# Side-chain swaps in a nanobody against a phosphotransferase EIIB domain

Target, a phosphotransferase system EIIB component type 2/3 domain-containing protein from the Terrabacteria group: MSKKTIIVACASSMITSTMAANKIREIAKTNGLPEPRILQLKFSEVAGALESNQIDFIVPTGKLQENVTKGIKVIPGTPFVTGVNEEKSESLVLEALKELD

Starting nanobody (VHH): EVQLVESGGGVVQPGGSLRLSCAASGFPLSYMLNIWYRQAAGIERELIASILYVGKLEYVDSVKGRFTISRDNSENTMYLQMNSLRAEDTGLYYCAALLFSPDSDDVYWGQGTLVTVSS

Here is the predicted structure of the unmutated complex.
């Protein structure tokens, strides 16, 4: 099963991206999936990272402008920070982790 | 201005317990994310426990079952109860509180309180 490379992004603090990244690692572990490679970035760093990396999906913990993501799948990470509607984002992350190319 | 002040650090034997406090002023902790970090010498800071906005408690695996984060809204103070302490828990412990919105995640840090677990 192939290892995924994921951007987890926050506005500035790196705290909310850490919270989301920890949850994503837990989802992978609980479901017997390979631990993903996670690039924790600020929103301002996402565009540059997409130019130099093969990214499977992006998990922002806030509002990330559509022109930055360049058509790469975006799964909301804010639920992992707030605790609201976590199940939906968990399901989307799990589906993306399982996705074949 | 939001200010956080930690207390309760100290020296303890393995298997012992400590309770850290983080008193906040300037804004209610109940409207913020409440977080504990720790940093061992030569290692990057590690997020170990948090209280989400809905009140859900989250822990990293290394502290689950041993540490408990909590908050007293009437005293505007968060706590970290640390039980069954191990040598690897030695480090500087920081509380943090974070105002979160779609466009920003402003963070306020405490000064840190030292926990030493020595055999």
């Amino acid at each position: 099963m192939s290892k995924k490379t994921i951007i987890v992004a926050c506005a500035s603090s790196m705290i909310t991206s850490t919270m989301a990244a920890n949850k994503i690692r837990e989802i992978a572990k609980t479901n017997g999936l390979p631990e993903p490679r996670i690039l924790q970035l600020k929103f301002s760093e996402v565009a540059g990272a997409l130019e130099s990396n093969q990214i499977d999906f992006i998990v922002p913990t806030g509002k990330l402008q559509e022109n930055v993501t360049k058509g790469i799948k975006v799964i909301p990470g804010t639920p992992f920070v707030t605790g609201v509607n976590e199940e939906k984002s968990e399901s989307l992350v799990l589906e993306a982790l399982k996705e074949l190319d | 201005e939001v200010q956080l002040v930690e207390s309760g650090g100290g020296v303890v034997q393995p298997g012992g317990s400590l309770r850290l406090s983080c008193a906040a002023s300037g804004f209610p902790l109940s409207y913020m994310l409440n977080i504990w970090y720790r940093q061992a010498a030569g290692i990057e800071r590690e997020l170990i426990a948090s209280i989400l906005y809905v009140g859900k408690l989250e822990y990293v695996d290394s502290v689950k079952g041993r540490f408990t984060i909590s908050r007293d809204n009437s005293e505007n103070t968060m706590y970290l109860q640390m039980n069954s302490l191990r040598a690897e828990d030695t480090g500087l412990y920081y509380c943090a509180a974070l105002l979160f919105s779609p466009d920003s995640d402003d963070v306020y840090w405490g000064q840190g309180t030292l926990v030493t677990v020595s055999s």

The modelled site comprised a target loop at Ala11 to Met14, the helix that follows from Ile15, a loop at Thr61 to Lys63, and the stretch from Thr78 to Glu86. The nanobody's CDR3 reached both loops, its CDR2 lay against target Thr82 and Gly83, and its Ile35, Tyr37, Leu98, Val107 and Trp109 surrounded target Ile15.

Nothing here was measured: the structures were predicted, and every effect on binding was judged from how a model rated the interface. Each variant was made from, and compared with, the parent sequence, meaning the best design up to that point. Numbering runs sequentially along each chain and follows no antibody scheme.

## The CDR loops and the charged edge

V54N+D105Y was predicted to weaken binding greatly. In the parent, CDR2 Val54 had touched target Thr82 and Gly83, while CDR3 Asp105 had hydrogen-bonded to target Ser12, Ser13 and Thr16. The variant could not be placed reliably on the target. Replacing a small carboxylate with an aromatic ring plausibly disrupted that polar network, although the two swaps were not separated.

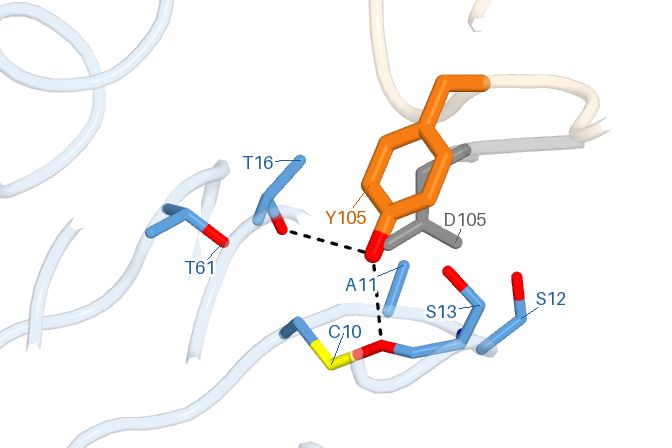
D105Y near target Ser12, Ser13 and Thr16, with the old side chain in gray, the new one in orange and target residues in blue. Throughout, dashed lines are the polar contacts of just the one model drawn; the description keeps to bonds found in a majority of the models.

E58R left predicted affinity about the same. Glu58 in CDR2 had sat near the like charges of target Glu26 and Glu86. Arginine formed a salt bridge with target Glu86 and a hydrogen bond to the backbone of target Phe80, but came close to the positive target Lys23, and binder Val54 lost its packing against target Thr82. Gains and costs may have cancelled, and the swap was not kept.

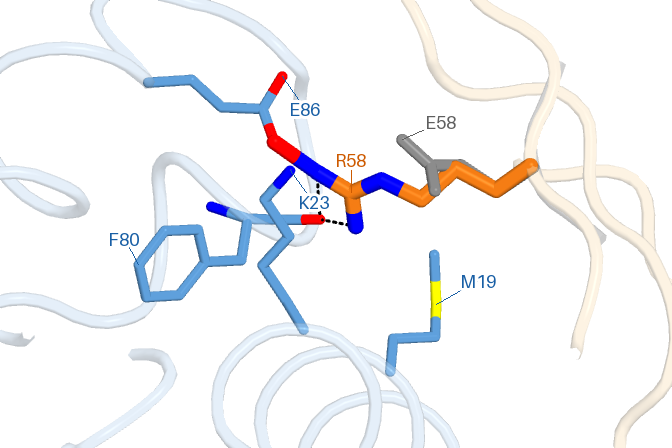
E58R with target Met19, Lys23, Phe80 and Glu86.

With V54W, the nanobody was far less likely to bind, by the model. Valine had rested against target Thr82 and Gly83, with a main-chain hydrogen bond to the former, whereas tryptophan gave no dependable binding geometry. Where two backbones approach so closely, there is probably little room for an indole ring.

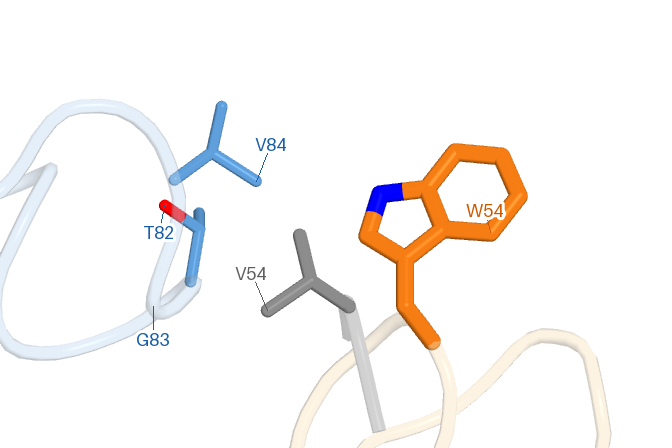
V54W beside target Thr82, Gly83 and Val84.

L33W+D103Y was computed to be highly unfavorable. Leu33 in CDR1 had made hydrophobic contact with target Met19 and Val81, and Asp103 in CDR3 had only grazed target Ala11. The new complex was too uncertain for its contacts to be read. Crowding at the already packed position 33 was a reasonable explanation, but the tyrosine could also have contributed.

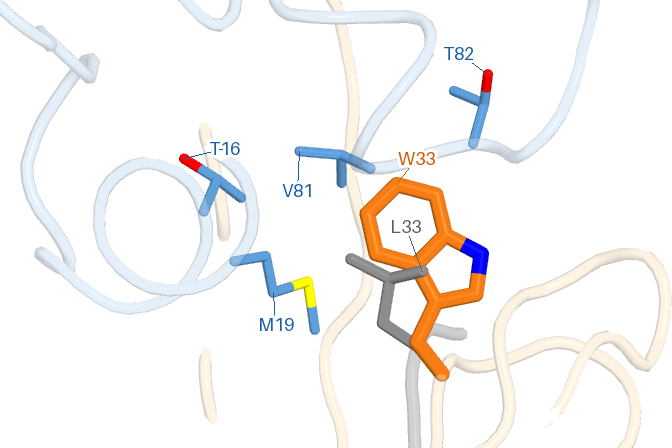
L33W among target Thr16, Met19, Val81 and Thr82.

D105E increased predicted affinity. Like aspartate, glutamate hydrogen-bonded to target Ser13 and Thr16 and to the backbone of that serine. It also packed against target Thr16, and it now engaged target Ser12 through its main chain instead of its side chain. Hydroxyls and backbone amides at the start of a helix suit a carboxylate, and the extra methylene may have let the charge settle there more comfortably. This variant became the parent sequence.

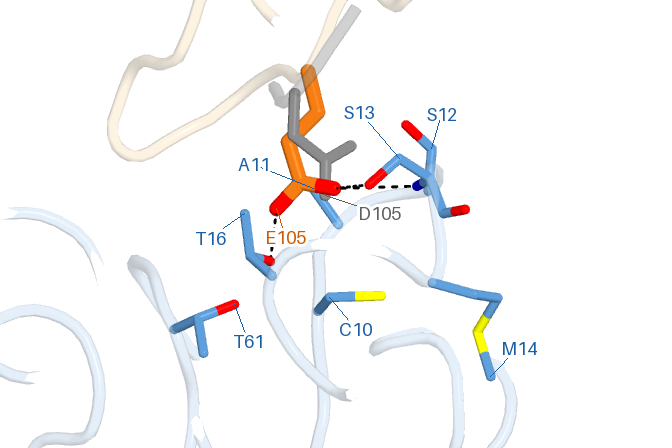
D105E at target Ala11, Ser12, Ser13 and Thr16.

On the Glu105 parent, E58R had an essentially neutral predicted effect. Arginine again exchanged proximity to target Glu26 and Glu86 for a salt bridge with the latter and a hydrogen bond to the backbone of target Phe80, while approaching target Lys23. Binder Lys56 was no longer close to that lysine. Because this edge of the target carries both charges, neither sign seemed to hold an advantage, and Glu58 stayed.

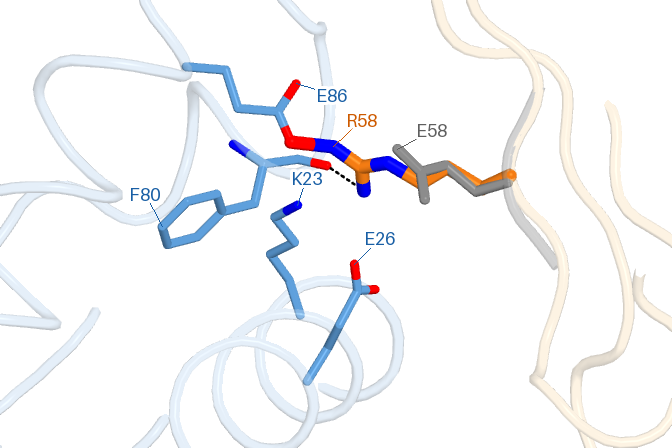
E58R with target Lys23, Glu26, Phe80 and Glu86.

Predicted affinity decreased sharply with L52E. The CDR2 leucine had packed against target Thr82, whereas glutamate touched target Val81 and lay near the negative target Glu86. Binder Glu105 also lost its main-chain hydrogen bond to target Ser12. Charge repulsion, together with the cost of stripping water from a carboxylate in a nonpolar contact, probably accounted for the result.

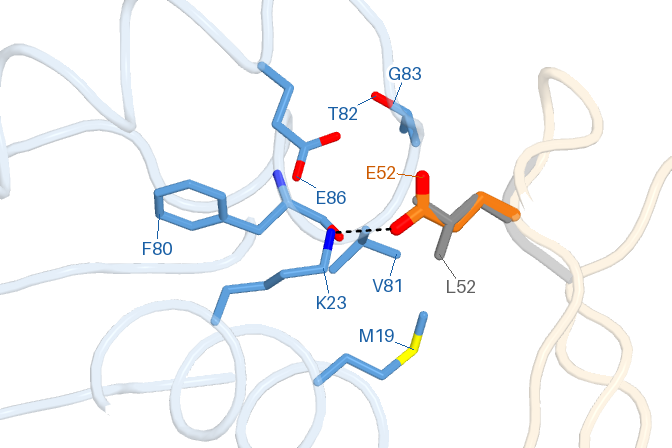
L52E near target Val81, Thr82, Gly83 and Glu86.

## Around target Thr82, Ser13 and Ile15

V54S+F100W was predicted to strengthen binding. Ser54 kept the main-chain hydrogen bond that valine had made with target Thr82, and its hydroxyl added bonds to the backbone of target Thr82 and Gly83. In CDR3, Trp100 retained the phenylalanine's packing against target Thr78, Val81 and Thr82, gave up packing against target Thr16 and Thr61, and hydrogen-bonded to the backbone of the latter. Nearby, binder Leu52 gained contact with target Gly83 and binder Lys56 packed against target Glu86, while binder Leu98 lost contact with target Thr16.

Both new side chains offered a hydrogen-bonding group to exposed target backbone, which may explain the gain, but neither could be credited alone. Both were carried forward.

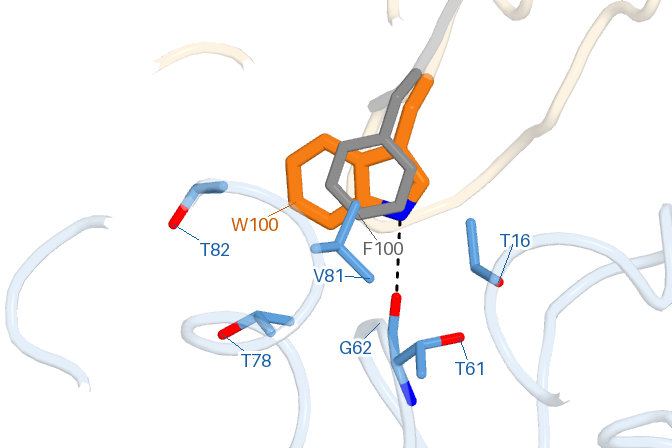
F100W among target Thr61, Thr78, Val81 and Thr82.

The predicted effect of L52N+E105D was strongly negative. Leu52 had spanned target Val81, Thr82 and Gly83, of which asparagine held only the threonine, and binder Tyr53 and Ser54 lost hydrogen bonds to the backbone of target Thr82 and Gly83, respectively. Asp105 recovered its original contacts. Aspartate had already ranked below glutamate in an earlier parent, so the reversion probably explained part of the drop, with a loosened CDR2 adding to it.

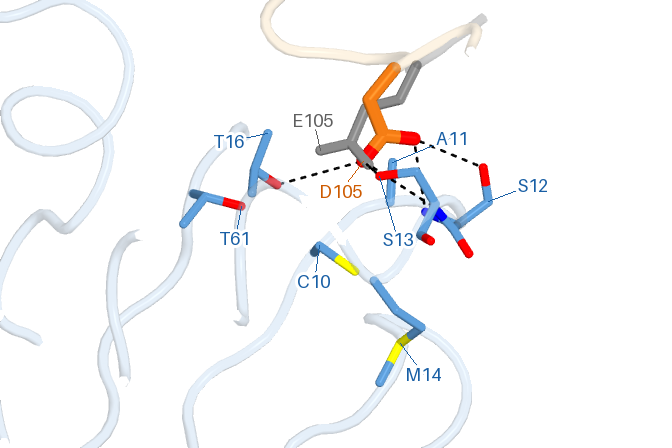
E105D at target Ala11, Ser12, Ser13 and Thr16.

I35K+Y53V made binding much less likely, by the model. Ile35 in CDR1 had belonged to the cluster around target Ile15, and Tyr53 in CDR2 had met target Thr82 through packing and a main-chain hydrogen bond. No trustworthy arrangement of the complex emerged. A charged lysine in a hydrophobic cluster was a likely cause, though the valine's share remained unknown.

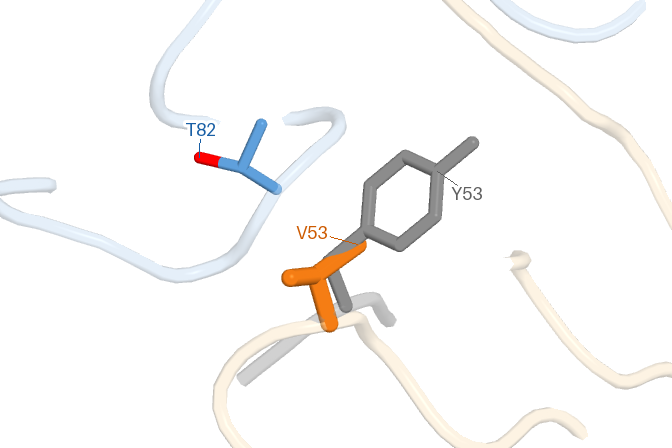
Y53V next to target Thr82.

E105R was computed to be very unfavorable. Glutamate had been hydrogen-bonded into the target segment from Ser12 to Thr16, and with arginine the model no longer settled on a binding mode. Arginine is long, positive and a hydrogen-bond donor, so it was presumably a poor partner for a pocket already rich in donors.

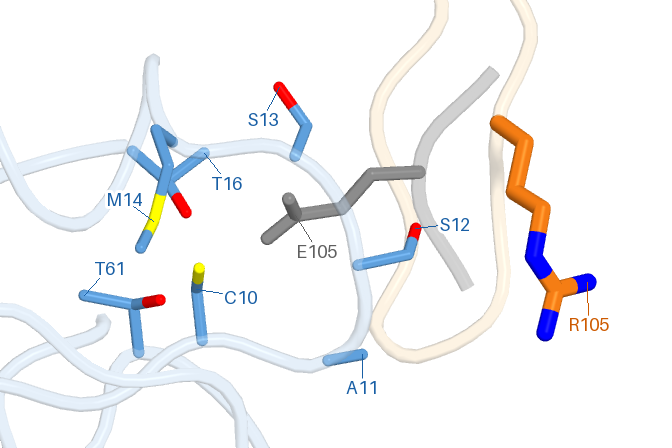
E105R beside target Ser12, Ser13, Met14 and Thr16.

V107F caused a large decrease in predicted affinity. Phenylalanine at this CDR3 position still touched target Ile15, as valine had. However, binder Ile35 and Leu98 both lost their contact with that residue, and binder Leu52 lost target Val81. The larger ring appeared to keep its own contact at the expense of its neighbors, so added hydrophobic bulk gave a poorer fit overall.

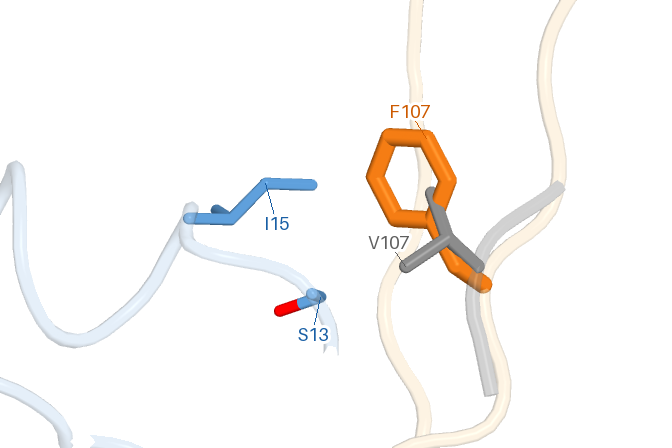
V107F with target Ser13 and Ile15.

L52Y+S104W was predicted to weaken binding severely. Leu52 had fitted against target Val81, Thr82 and Gly83, while Ser104 in CDR3 had made only glancing contact with target Ala11. The variant's position on the target was uncertain. Either aromatic residue might have been too large, and the pair did not reveal which.

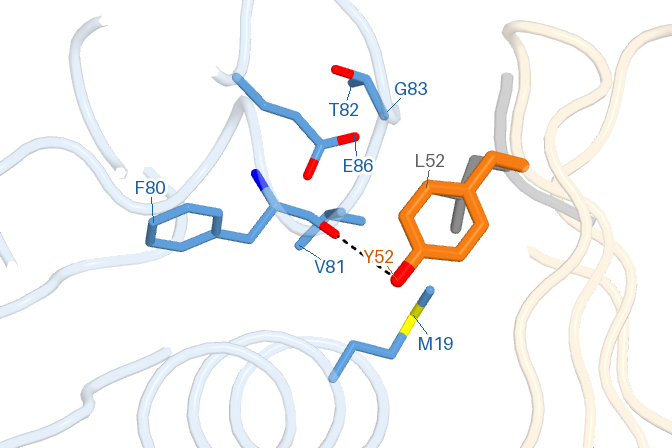
L52Y near target Met19, Val81, Thr82 and Gly83.

For Y53L, the predicted effect was positive. Leucine made the same main-chain hydrogen bond and packing contact with target Thr82 as tyrosine had, so the local contacts did not explain the gain. Farther away, binder Leu98 regained target Thr16, and binder Glu105 added a hydrogen bond to the backbone of target Ser12. These changes suggested a small adjustment in how the nanobody sat. Leu53 was adopted into the parent sequence.

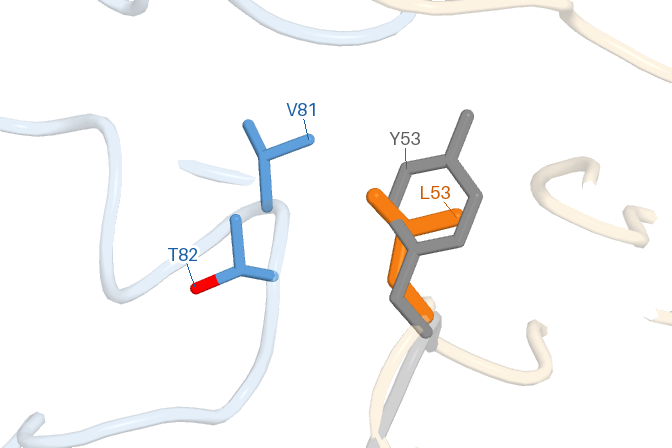
Y53L beside target Val81 and Thr82.

## CDR3 and CDR2 against the target helices and loops

L98Y lowered predicted affinity by a wide margin. Leu98 in CDR3 had lain against target Ile15 and Thr16. Tyrosine kept these contacts and added packing and a hydrogen bond with target Ser13, while binder Trp100 reached target Thr16. In exchange, binder Tyr37 lost target Ile15, and binder Glu105 lost its main-chain bond to target Ser12 and its packing against target Ser13. The ring seemed to intrude on interactions worth more than those it created.

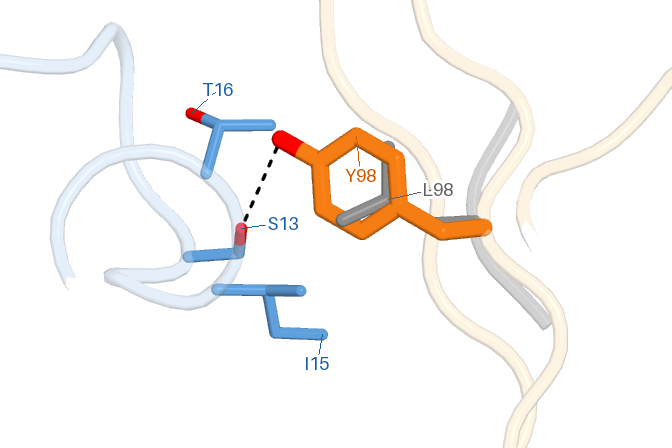
L98Y with target Ser13, Ile15 and Thr16.

By the model, L98Q+P102N was far less likely to bind. Gln98 hydrogen-bonded to target Ser13 and still touched target Ile15, but lacked the leucine's contact with target Thr16. Pro102 in CDR3 had made a main-chain hydrogen bond with target Lys63, whereas asparagine only brushed that region. Binder Glu105 also lost its main-chain bond to target Ser12 and its packing against target Thr16. Polarity beside the hydrophobic cluster, a more flexible loop without proline, or both could have been responsible.

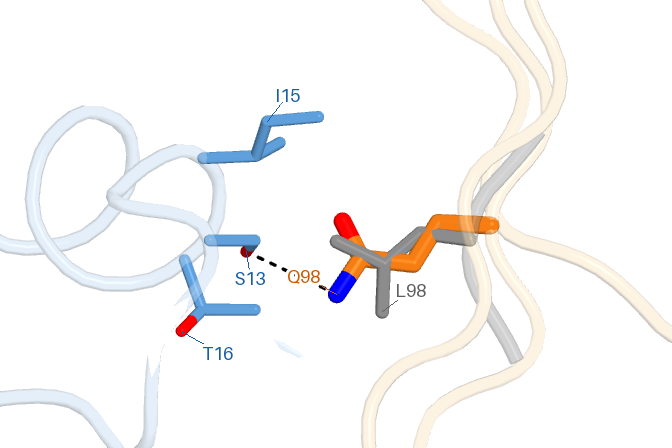
L98Q with target Ser13, Ile15 and Thr16.

L52V+S54G was computed to be unfavorable. The shorter Val52 only skimmed the surface that leucine had covered at target Val81 to Gly83. Gly54 kept the main-chain bond to target Thr82 but lacked the serine's hydroxyl bonds and packing. Binder Leu53 shifted its main-chain bond from target Thr82 to target Val81, and binder Lys56 stopped packing against target Glu86. Trimming both side chains probably left CDR2 underfilled, although their separate costs were unresolved.

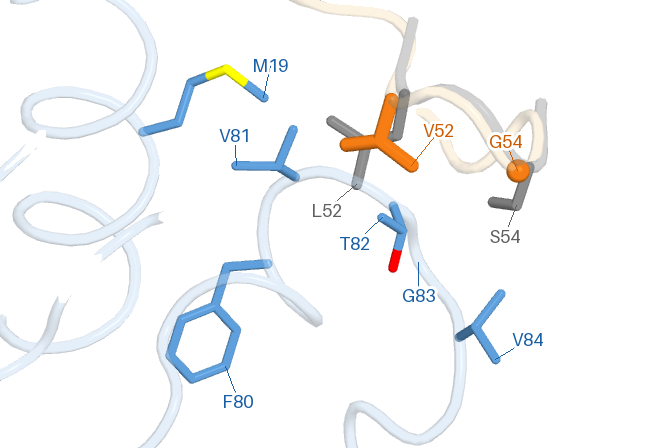
L52V+S54G along target Phe80, Val81, Thr82, Gly83 and Val84.

W100P decreased predicted affinity. Tryptophan had linked the backbone of target Thr61 with target Thr78, Val81 and Thr82, while proline made no consistent contact with the target. Binder Ile35 also lost target Ile15, and binder Glu105 lost its bond to the backbone of target Ser12. Removal of the broad aromatic surface was the simplest explanation, perhaps compounded by a change in loop shape.

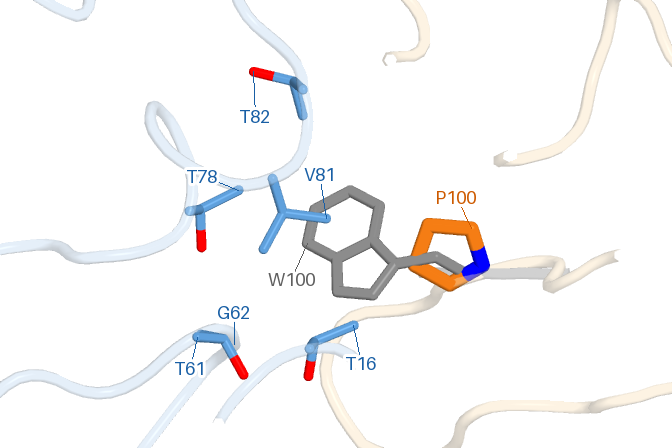
W100P among target Thr61, Thr78, Val81 and Thr82.

E105N had a large negative predicted effect. Asparagine retained the main-chain bond to target Ser12 and a hydrogen bond to target Ser13. It lost the glutamate's packing, its bonds to the backbone of both serines and its bond to target Thr16. Since the similarly sized aspartate had made those hydrogen bonds, the missing carboxylate probably mattered in addition to the shorter reach.

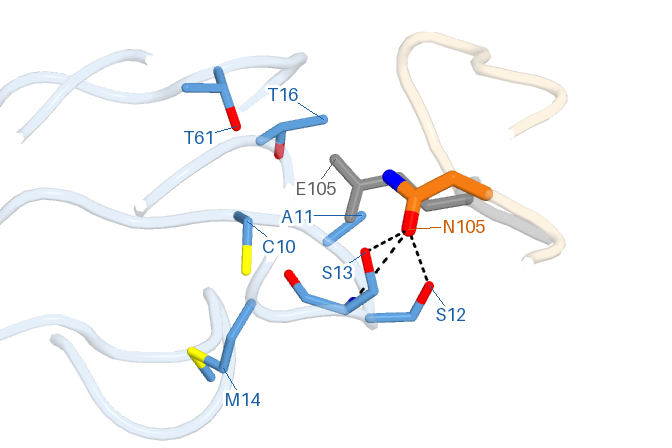
E105N at target Ala11, Ser12, Ser13 and Thr16.

## The whole interface

The best design carried Y53L+V54S+F100W+D105E. It was predicted to bind far more strongly than the starting nanobody, and its interface was modelled with confidence.

Final sequence: EVQLVESGGGVVQPGGSLRLSCAASGFPLSYMLNIWYRQAAGIERELIASILLSGKLEYVDSVKGRFTISRDNSENTMYLQMNSLRAEDTGLYYCAALLWSPDSEDVYWGQGTLVTVSS

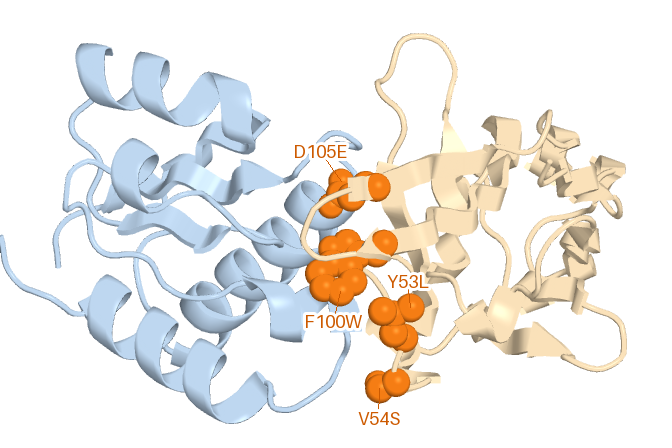
The final complex, with the target in pale blue, the nanobody in pale orange and the side chains that differ from the start as orange spheres.

The predictions favored a carboxylate at binder position 105, glutamate over aspartate, facing the hydroxyls and backbone of target Ser12 to Thr16. They also favored a large aromatic residue at position 100 against target Thr78, Val81 and Thr82, and a small residue at position 54. The best combination was Trp100 with Ser54, both hydrogen-bonded to target backbone. Leucine was preferred at positions 52 and 53, where CDR2 followed the target closely around its Thr82.

The best-ranked design retained binder Ile35, Tyr37, Leu98, Val107 and Trp109 as a hydrophobic cluster around target Ile15. It also kept binder Leu33 against target Met19 and Val81, and binder Pro102 at target Lys63, although positions 33, 35 and 102 were changed only in pairs and positions 37 and 109 never. Binder position 58 accepted glutamate or arginine about equally.

The predictions argued against aromatic bulk at binder positions 54, 98 and 107, a negative charge at 52, proline at 100, and asparagine or arginine at 105. Overall, they favored snug aliphatic packing and hydrogen bonds to exposed target backbone, provided that new contacts left the carboxylate pocket and the hydrophobic cluster intact.